Biochemist: A tryptophan on one of the target's helices offers both a broad aromatic face and a hydrogen-bond donor. The target is an ergosterol biosynthesis protein from leotiomyceta: MSFLTTLTSYLPQHEGVLPQWLLFISITSLFNTVQCYFTLHFNSQIYNAIPKSNTPPSKSTSQSYPPTTSATPLSSRTFGTWTLITAIVRLQAAYYISNPQIYQLGYATFIVAWLHFMGEWLVFGTAKMGKGLAGPAAVSTGTLIWMWMQWGFYVK

The starting minibinder has 63 residues: GVEEVIRRFDELIEAVKNSKFSETDKKMLVGFLSFFKGGAEDDGDASFPTYLAIFIIERAVNQ

A model of the two together, with the target as the first chain:
């Protein structure tokens, strides 16, 4: 027996690659949750704009002046908590991908993510397309397409 | 270094193209791997998610 053989046995055993992809996303999301609690760095790269309507009218805020990001320590922790919830769902989807209810729930988490990032980019003005937004946008869009195309393959 | 990671991406993209995966899986994996490779090239750095992606996808290819 080898360490690699044992580790491979814990990977999702369904056919196709989508389960391993969902596992990757869920694990990455768990690390991101922790990061969001300890640093503002990742969220400030996503939420890298301040719409004029959200400019603070007073100096009572904890944000540095002048701010370059709409992210705050609280919003970053809230984002991390949301990310943890979606990671749990997507982890379940990686291992129970043939269950139609689980598949639908995993798919829904990517719809919600996609709507959020598009909304913050195109409607609310808290995110400009850049390094921080490109990743989440690409992953949510690409995974939505992938899960849509593979629905009949996994759910009978 | 980042040069080693980029070489690993190129090797992995070729392995995916030559794999037994469905055409859908191949297209999606190559697309995402190319996207991550471009990100690593632009940053001049590789992160833990990058190495995790390489590991998981290499295991899937070798099954």
């Amino acid at each position: 027996m080898s360490f690699l053989t044992t580790l491979t046995s814990y990977l999702p055993q369904h056919e196709g690659v989508l389960p391993q992809w969902l596992l990757f996303i869920s694990i990455t999301s768990l690390f991101n949750t922790v990061q969001c609690y300890f640093t503002l760095h990742f969220n400030s790269q996503i939420y890298n704009a301040i719409p004029k309507s959200n400019t603070p009218p007073s100096k009572s805020t904890s944000q540095s002046y002048p701010p370059t990001t709409s992210a705050t320590p609280l919003s970053s922790r809230t984002f991390g908590t949301w990310t943890l919830i979606t990671a749990i769902v997507r982890l379940q989807a990686a291992y129970y991908i043939s269950n139609p209810q689980i598949y639908q729930l995993g798919y829904a988490t990517f719809i919600v993510a996609w709507l959020h990032f598009m909304g913050e980019w195109l409607v609310f003005g808290t995110a400009k397309m850049g390094k921080g937004l490109a990743g989440p946008a690409a992953v949510s869009t690409g995974t939505l397409i992938w899960m849509w195309m593979q629905w009949g393959f996994y759910v009978k | 270094g980042v040069e080693e990671v980029i070489r690993r991406f190129d090797e992995l993209i070729e392995a995916v193209k030559n794999s037994k995966f469905s055409e859908t899986d191949k297209k999606m994996l190559v697309g995402f791997l190319s996207f991550f490779k471009g990100g690593a090239e632009d940053d001049g750095d590789a992160s833990f998610p990058t190495y995790l992606a390489i590991f998981i996808i290499e295991r899937a290819v070798n099954q």

How do they meet?

Structural biologist: That tryptophan is Trp146. Binder helix 2 lies against it and the target's Val17 and Trp21, while helix 3 covers the target's Phe24 and Ile27. All structures and binding outcomes here are computed predictions, not measurements.

Biochemist: Call the best design so far the parent. What does the binder edit Phe32Trp do?

Structural biologist: The model makes this variant far less likely to bind. Phe32, on helix 2, nestles among the target's Trp21, Val139, Gly142 and Trp146. Tryptophan yields no reliable placement, perhaps because its larger ring crowds that hollow.

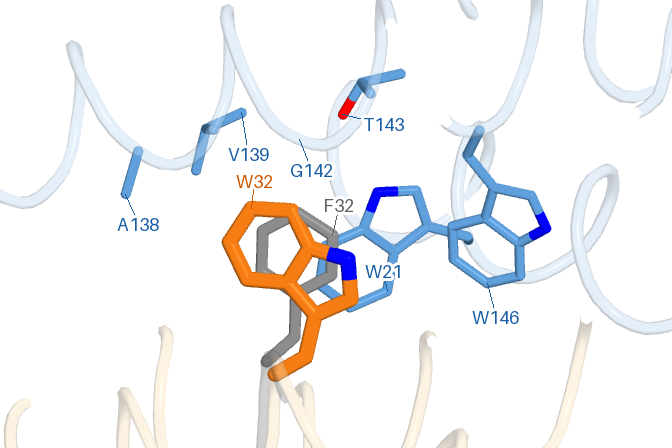
Phe32Trp near target Trp21, Val139 and Trp146, with the old side chain gray, the new one orange and target residues blue. In every panel, a dashed line is a polar contact in that particular model; the text follows the consensus of the predictions, so the two can differ.

Biochemist: And Gln63Arg, at the binder's tail?

Structural biologist: Binding becomes far more likely, by the model, so this is the new parent. Glutamine rests against the target's Thr8, whereas arginine hydrogen-bonds to the backbone of its Pro12, His14 and Gly16. A long side chain rich in donors plausibly suits this loop's carbonyls.

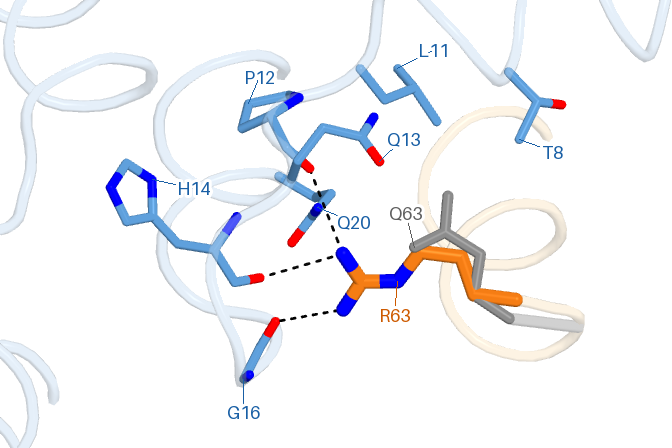
Gln63Arg with target Thr8, Pro12, His14 and Gly16.

Biochemist: What about Met28Phe, on helix 2?

Structural biologist: It is predicted to be about as likely to bind, and the parent stays. The ring keeps methionine's contacts with target Gly142 and Trp146 and adds Ile145 and Met149, but the wider coverage brings no evident benefit.

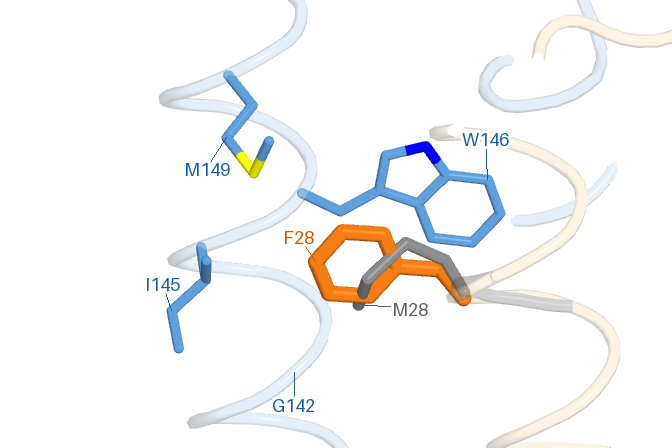
Met28Phe beside target Gly142, Ile145, Trp146 and Met149.

Biochemist: How does Phe32Met fare?

Structural biologist: The predicted chance of binding hardly moves, so phenylalanine remains. Methionine still touches target Trp21 and Val139, though not Gly142 or Trp146. A flexible, unbranched hydrophobic chain seems an adequate substitute.

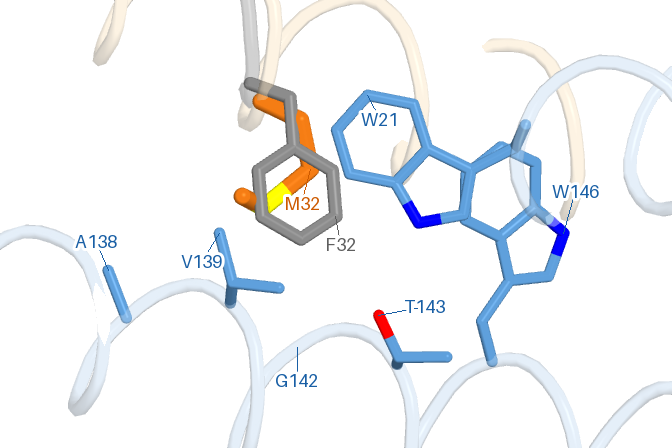
Phe32Met among target Trp21, Val139, Gly142 and Trp146.

Biochemist: On helix 3, what happens with Leu52Tyr?

Structural biologist: That variant is much less likely to bind, by the model. Both residues contact target Phe24 and Ile27, but binder Ala60 loses target Gln20, and Arg63 its bond to target His14. The bulkier, more polar ring may shift the helix.

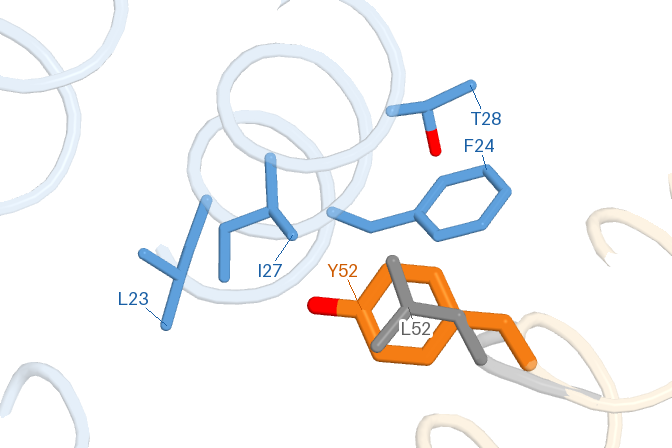
Leu52Tyr next to target Phe24 and Ile27.

Biochemist: And Phe35Tyr, on helix 2?

Structural biologist: The model sees essentially no difference, and the parent stands. Phenylalanine lies across target Ala134, Gly135 and Ala138. Tyrosine keeps only Gly135 and hydrogen-bonds to its backbone, possibly an even trade.

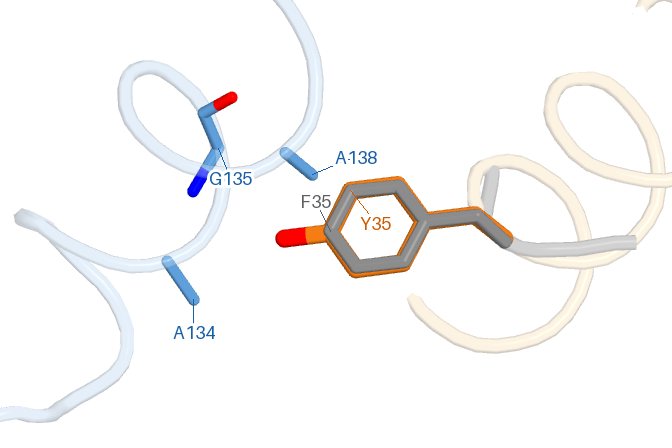
Phe35Tyr with target Ala134, Gly135 and Ala138.

Biochemist: Suppose Asp25Arg, Phe32Tyr, Ile56Lys and Ala60Ser come together?

Structural biologist: Predicted binding is far less likely, with no dependable arrangement of the complex. In the parent, Asp25 bonds to target Val17 and Trp146, Phe32 fills its hollow, Ile56 meets target Gln20, Leu23 and Phe24, and Ala60 touches that glutamine too. Added charge and polarity may suit this greasy surface poorly, but no single edit can be blamed.

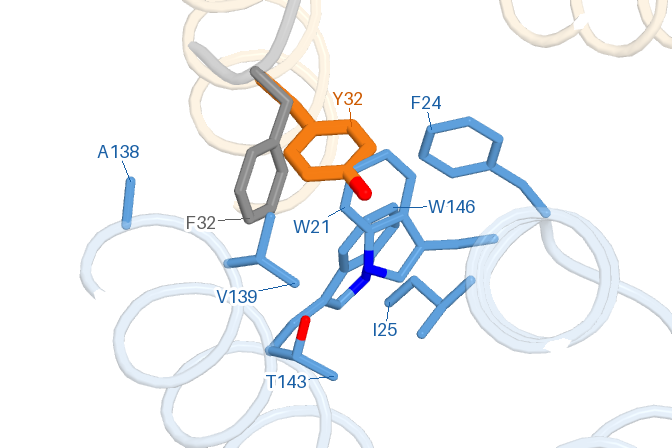
Phe32Tyr, with the variant laid onto the earlier design's pose, near target Trp21, Phe24 and Trp146.

Biochemist: What does Pro49Tyr do, early in helix 3?

Structural biologist: It sharply lowers the modelled likelihood of binding. Proline touches target Thr28; tyrosine adds the target's Phe31 and hydrogen bonds to its Gln35 and Asn32 backbone. However, binder Leu52, Ile56 and Arg63 lose target Phe24, Leu23 and Gly16 respectively, suggesting that the local gain unsettles the rest of the helix.

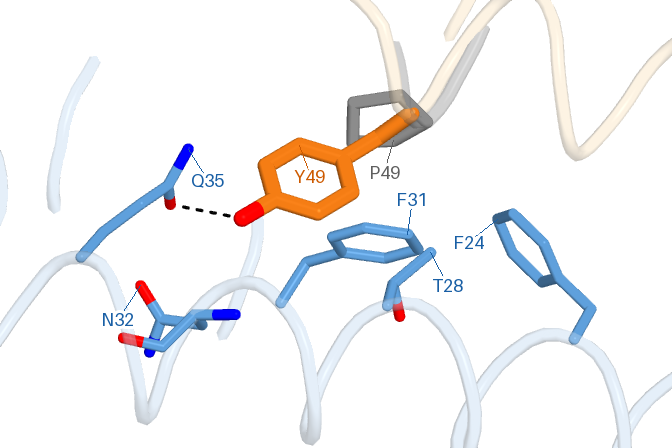
Pro49Tyr alongside target Thr28, Phe31, Asn32 and Gln35.

Biochemist: How about Asp25Phe, on helix 2?

Structural biologist: By the model, it is far less likely to bind. Aspartate hydrogen-bonds to the target's Val17 backbone and to Trp146. Phenylalanine's side chain cannot accept those bonds, which may be why no convincing complex emerges.

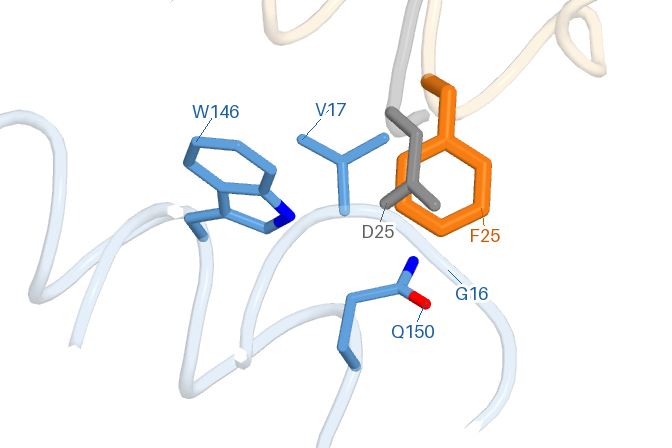
Asp25Phe near target Val17, Trp146 and Gln150.

Biochemist: And Phe32Lys?

Structural biologist: The predicted odds of binding fall steeply, and the binder's placement is uncertain. Lysine is flexible like methionine, but would presumably bury a charge where phenylalanine meets target Trp21 and Val139.

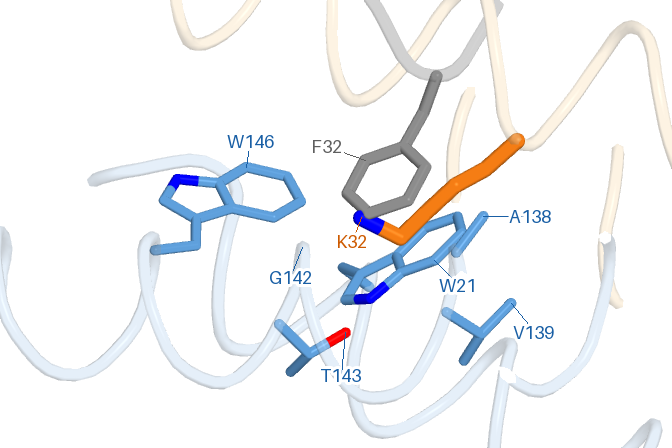
Phe32Lys amid target Trp21, Val139 and Trp146.

Biochemist: What comes of Ile56Leu, on helix 3?

Structural biologist: The model finds it less likely to bind. Leucine keeps target Phe24 but trades Gln20 and Leu23 for Leu11. Binder Ala60 also loses target Gln20, and Arg63 its bond to target His14, so in this parent the altered branching may disturb the helix's end.

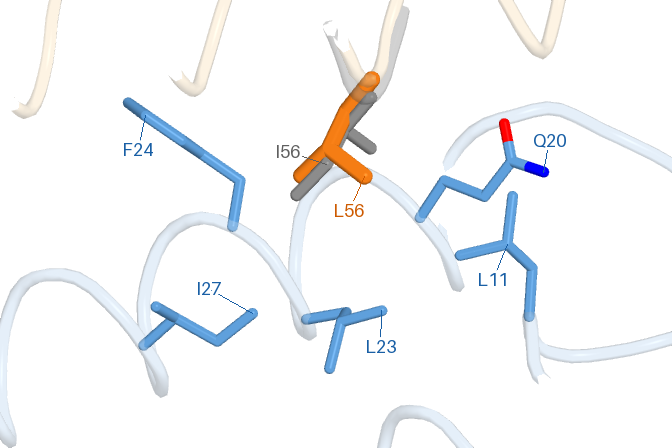
Ile56Leu with target Leu11, Gln20, Leu23 and Phe24.

Biochemist: And Arg63Glu?

Structural biologist: Binding is much less likely in the prediction. Arginine's bonds to the target backbone at Pro12, His14 and Gly16 disappear, and glutamate sits against target Thr8 as glutamine does. That fits a loop that needs a donor with reach.

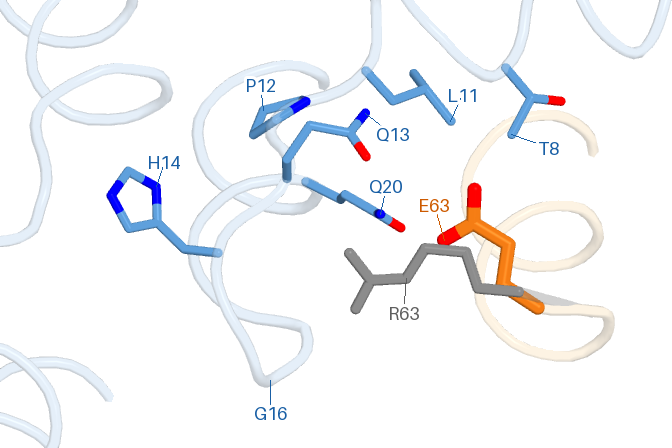
Arg63Glu beside target Thr8, Pro12, His14 and Gly16.

Biochemist: Where does Phe32Val land?

Structural biologist: Far below the parent in predicted likelihood of binding, without a trustworthy structure. Valine is hydrophobic, but probably too short and branched to reach in between target Trp21 and Val139 as phenylalanine and methionine do.

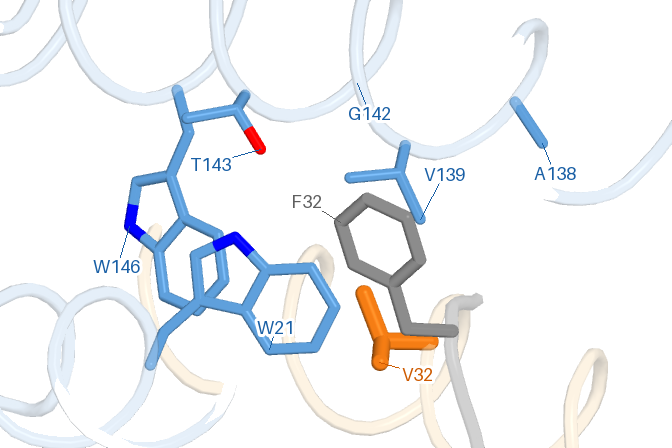
Phe32Val near target Trp21, Val139 and Trp146.

Biochemist: What about Thr50Ser, on helix 3?

Structural biologist: This variant is more likely to bind, by the model, and becomes the parent. Neither residue touches the target consistently, so the contacts don't explain the gain.

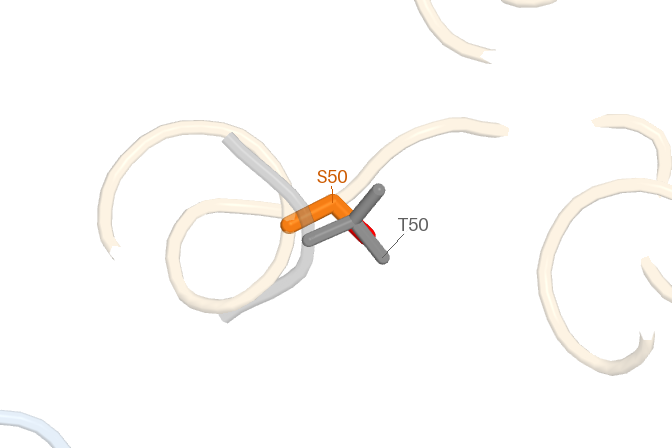
Thr50Ser, with no target residue close enough to be drawn.

Biochemist: How does Asp25Ile compare with that parent?

Structural biologist: Its computed chance of binding is far lower, and the model cannot place it with confidence. Like phenylalanine, isoleucine cannot reproduce aspartate's hydrogen bonds to target Val17 and Trp146, which points to a need for an acceptor here.

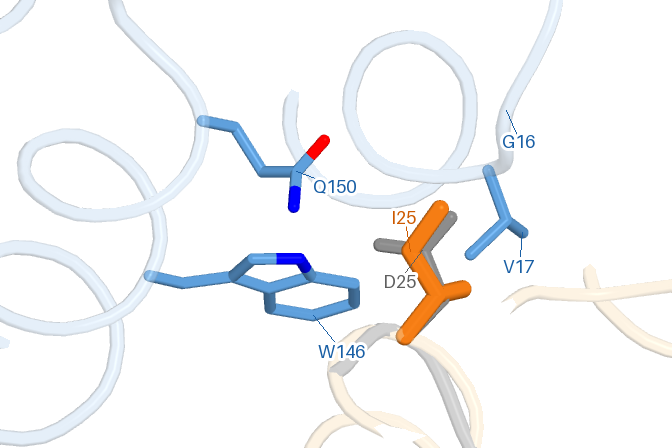
Asp25Ile, laid onto the earlier design's pose, with target Val17, Trp146 and Gln150.

Biochemist: And Phe32Ile, Phe35Tyr, Leu52Phe and Arg63Ser combined?

Structural biologist: Together they make predicted binding far less likely, leaving no reliable contacts to inspect. The original residues engage the target's Trp21 hollow, Gly135 patch, Phe24 surface and His14 loop respectively. Phe35Tyr alone is neutral in the previous parent, so I suspect the others, though their effects can't be separated.

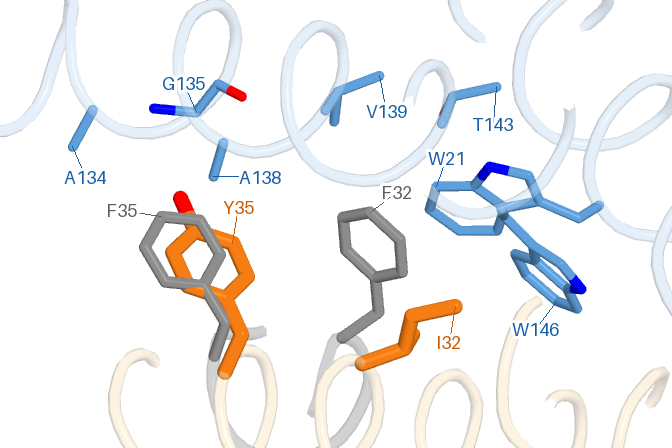
Phe32Ile and Phe35Tyr with target Trp21, Gly135, Val139 and Trp146.

Biochemist: What of Lys27Val, Asp45Glu, Ala53Leu and Ile56Leu together?

Structural biologist: The model rates this variant more likely to bind, and all four edits carry forward. On helix 3, Leu53 keeps alanine's contact with target Phe24 and also reaches Trp21. Leu56 trades target Gln20 for Leu11 while retaining Leu23 and Phe24. Binder positions 27, on helix 2, and 45, in a loop, make no lasting target contact before or after. Fuller hydrophobic packing may help, but no edit earns the credit alone. Since Ile56Leu by itself is unfavorable, its companions may offset it or change its fit.

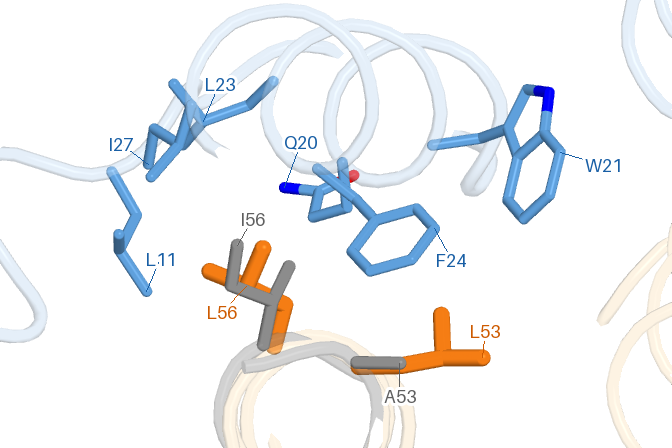
Ile56Leu and Ala53Leu among target Leu11, Trp21, Leu23 and Phe24.

Biochemist: Which design ranks highest overall?

Structural biologist: That one, predicted to be far more likely to bind than the start. It carries Lys27Val, Asp45Glu, Thr50Ser, Ala53Leu, Ile56Leu and Gln63Arg: GVEEVIRRFDELIEAVKNSKFSETDKVMLVGFLSFFKGGAEDDGEASFPSYLLIFLIERAVNR

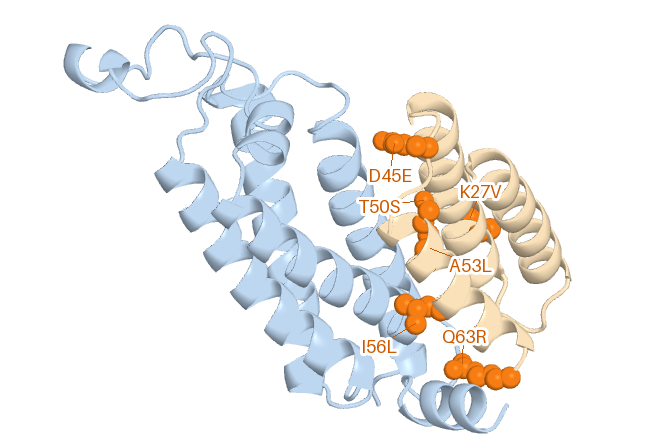
The whole final complex, target pale blue and binder pale orange, with side chains that differ from the start as orange spheres.

Biochemist: So what does this target want from a binder?

Structural biologist: The predictions favor a fitted hydrophobic face with polar anchors. Binder Asp25 supplies an acceptor for the target's Val17 backbone and Trp146, and Arg63 a long donor for the target loop around His14. Binder position 32 needs phenylalanine or methionine, while 28 tolerates methionine or phenylalanine, and 35 phenylalanine or tyrosine. On helix 3, the model favors Pro49, Ser50 and aliphatic side chains at 52, 53 and 56 over the target's Phe24, with Leu53 and Leu56 supported only in combination.

The predictions argue against tryptophan, valine or lysine at 32, hydrophobic replacements at 25, tyrosine at 49 or 52, and glutamate at 63. Extra contacts at one position are no assurance of better predicted binding, especially when others are lost along the helix.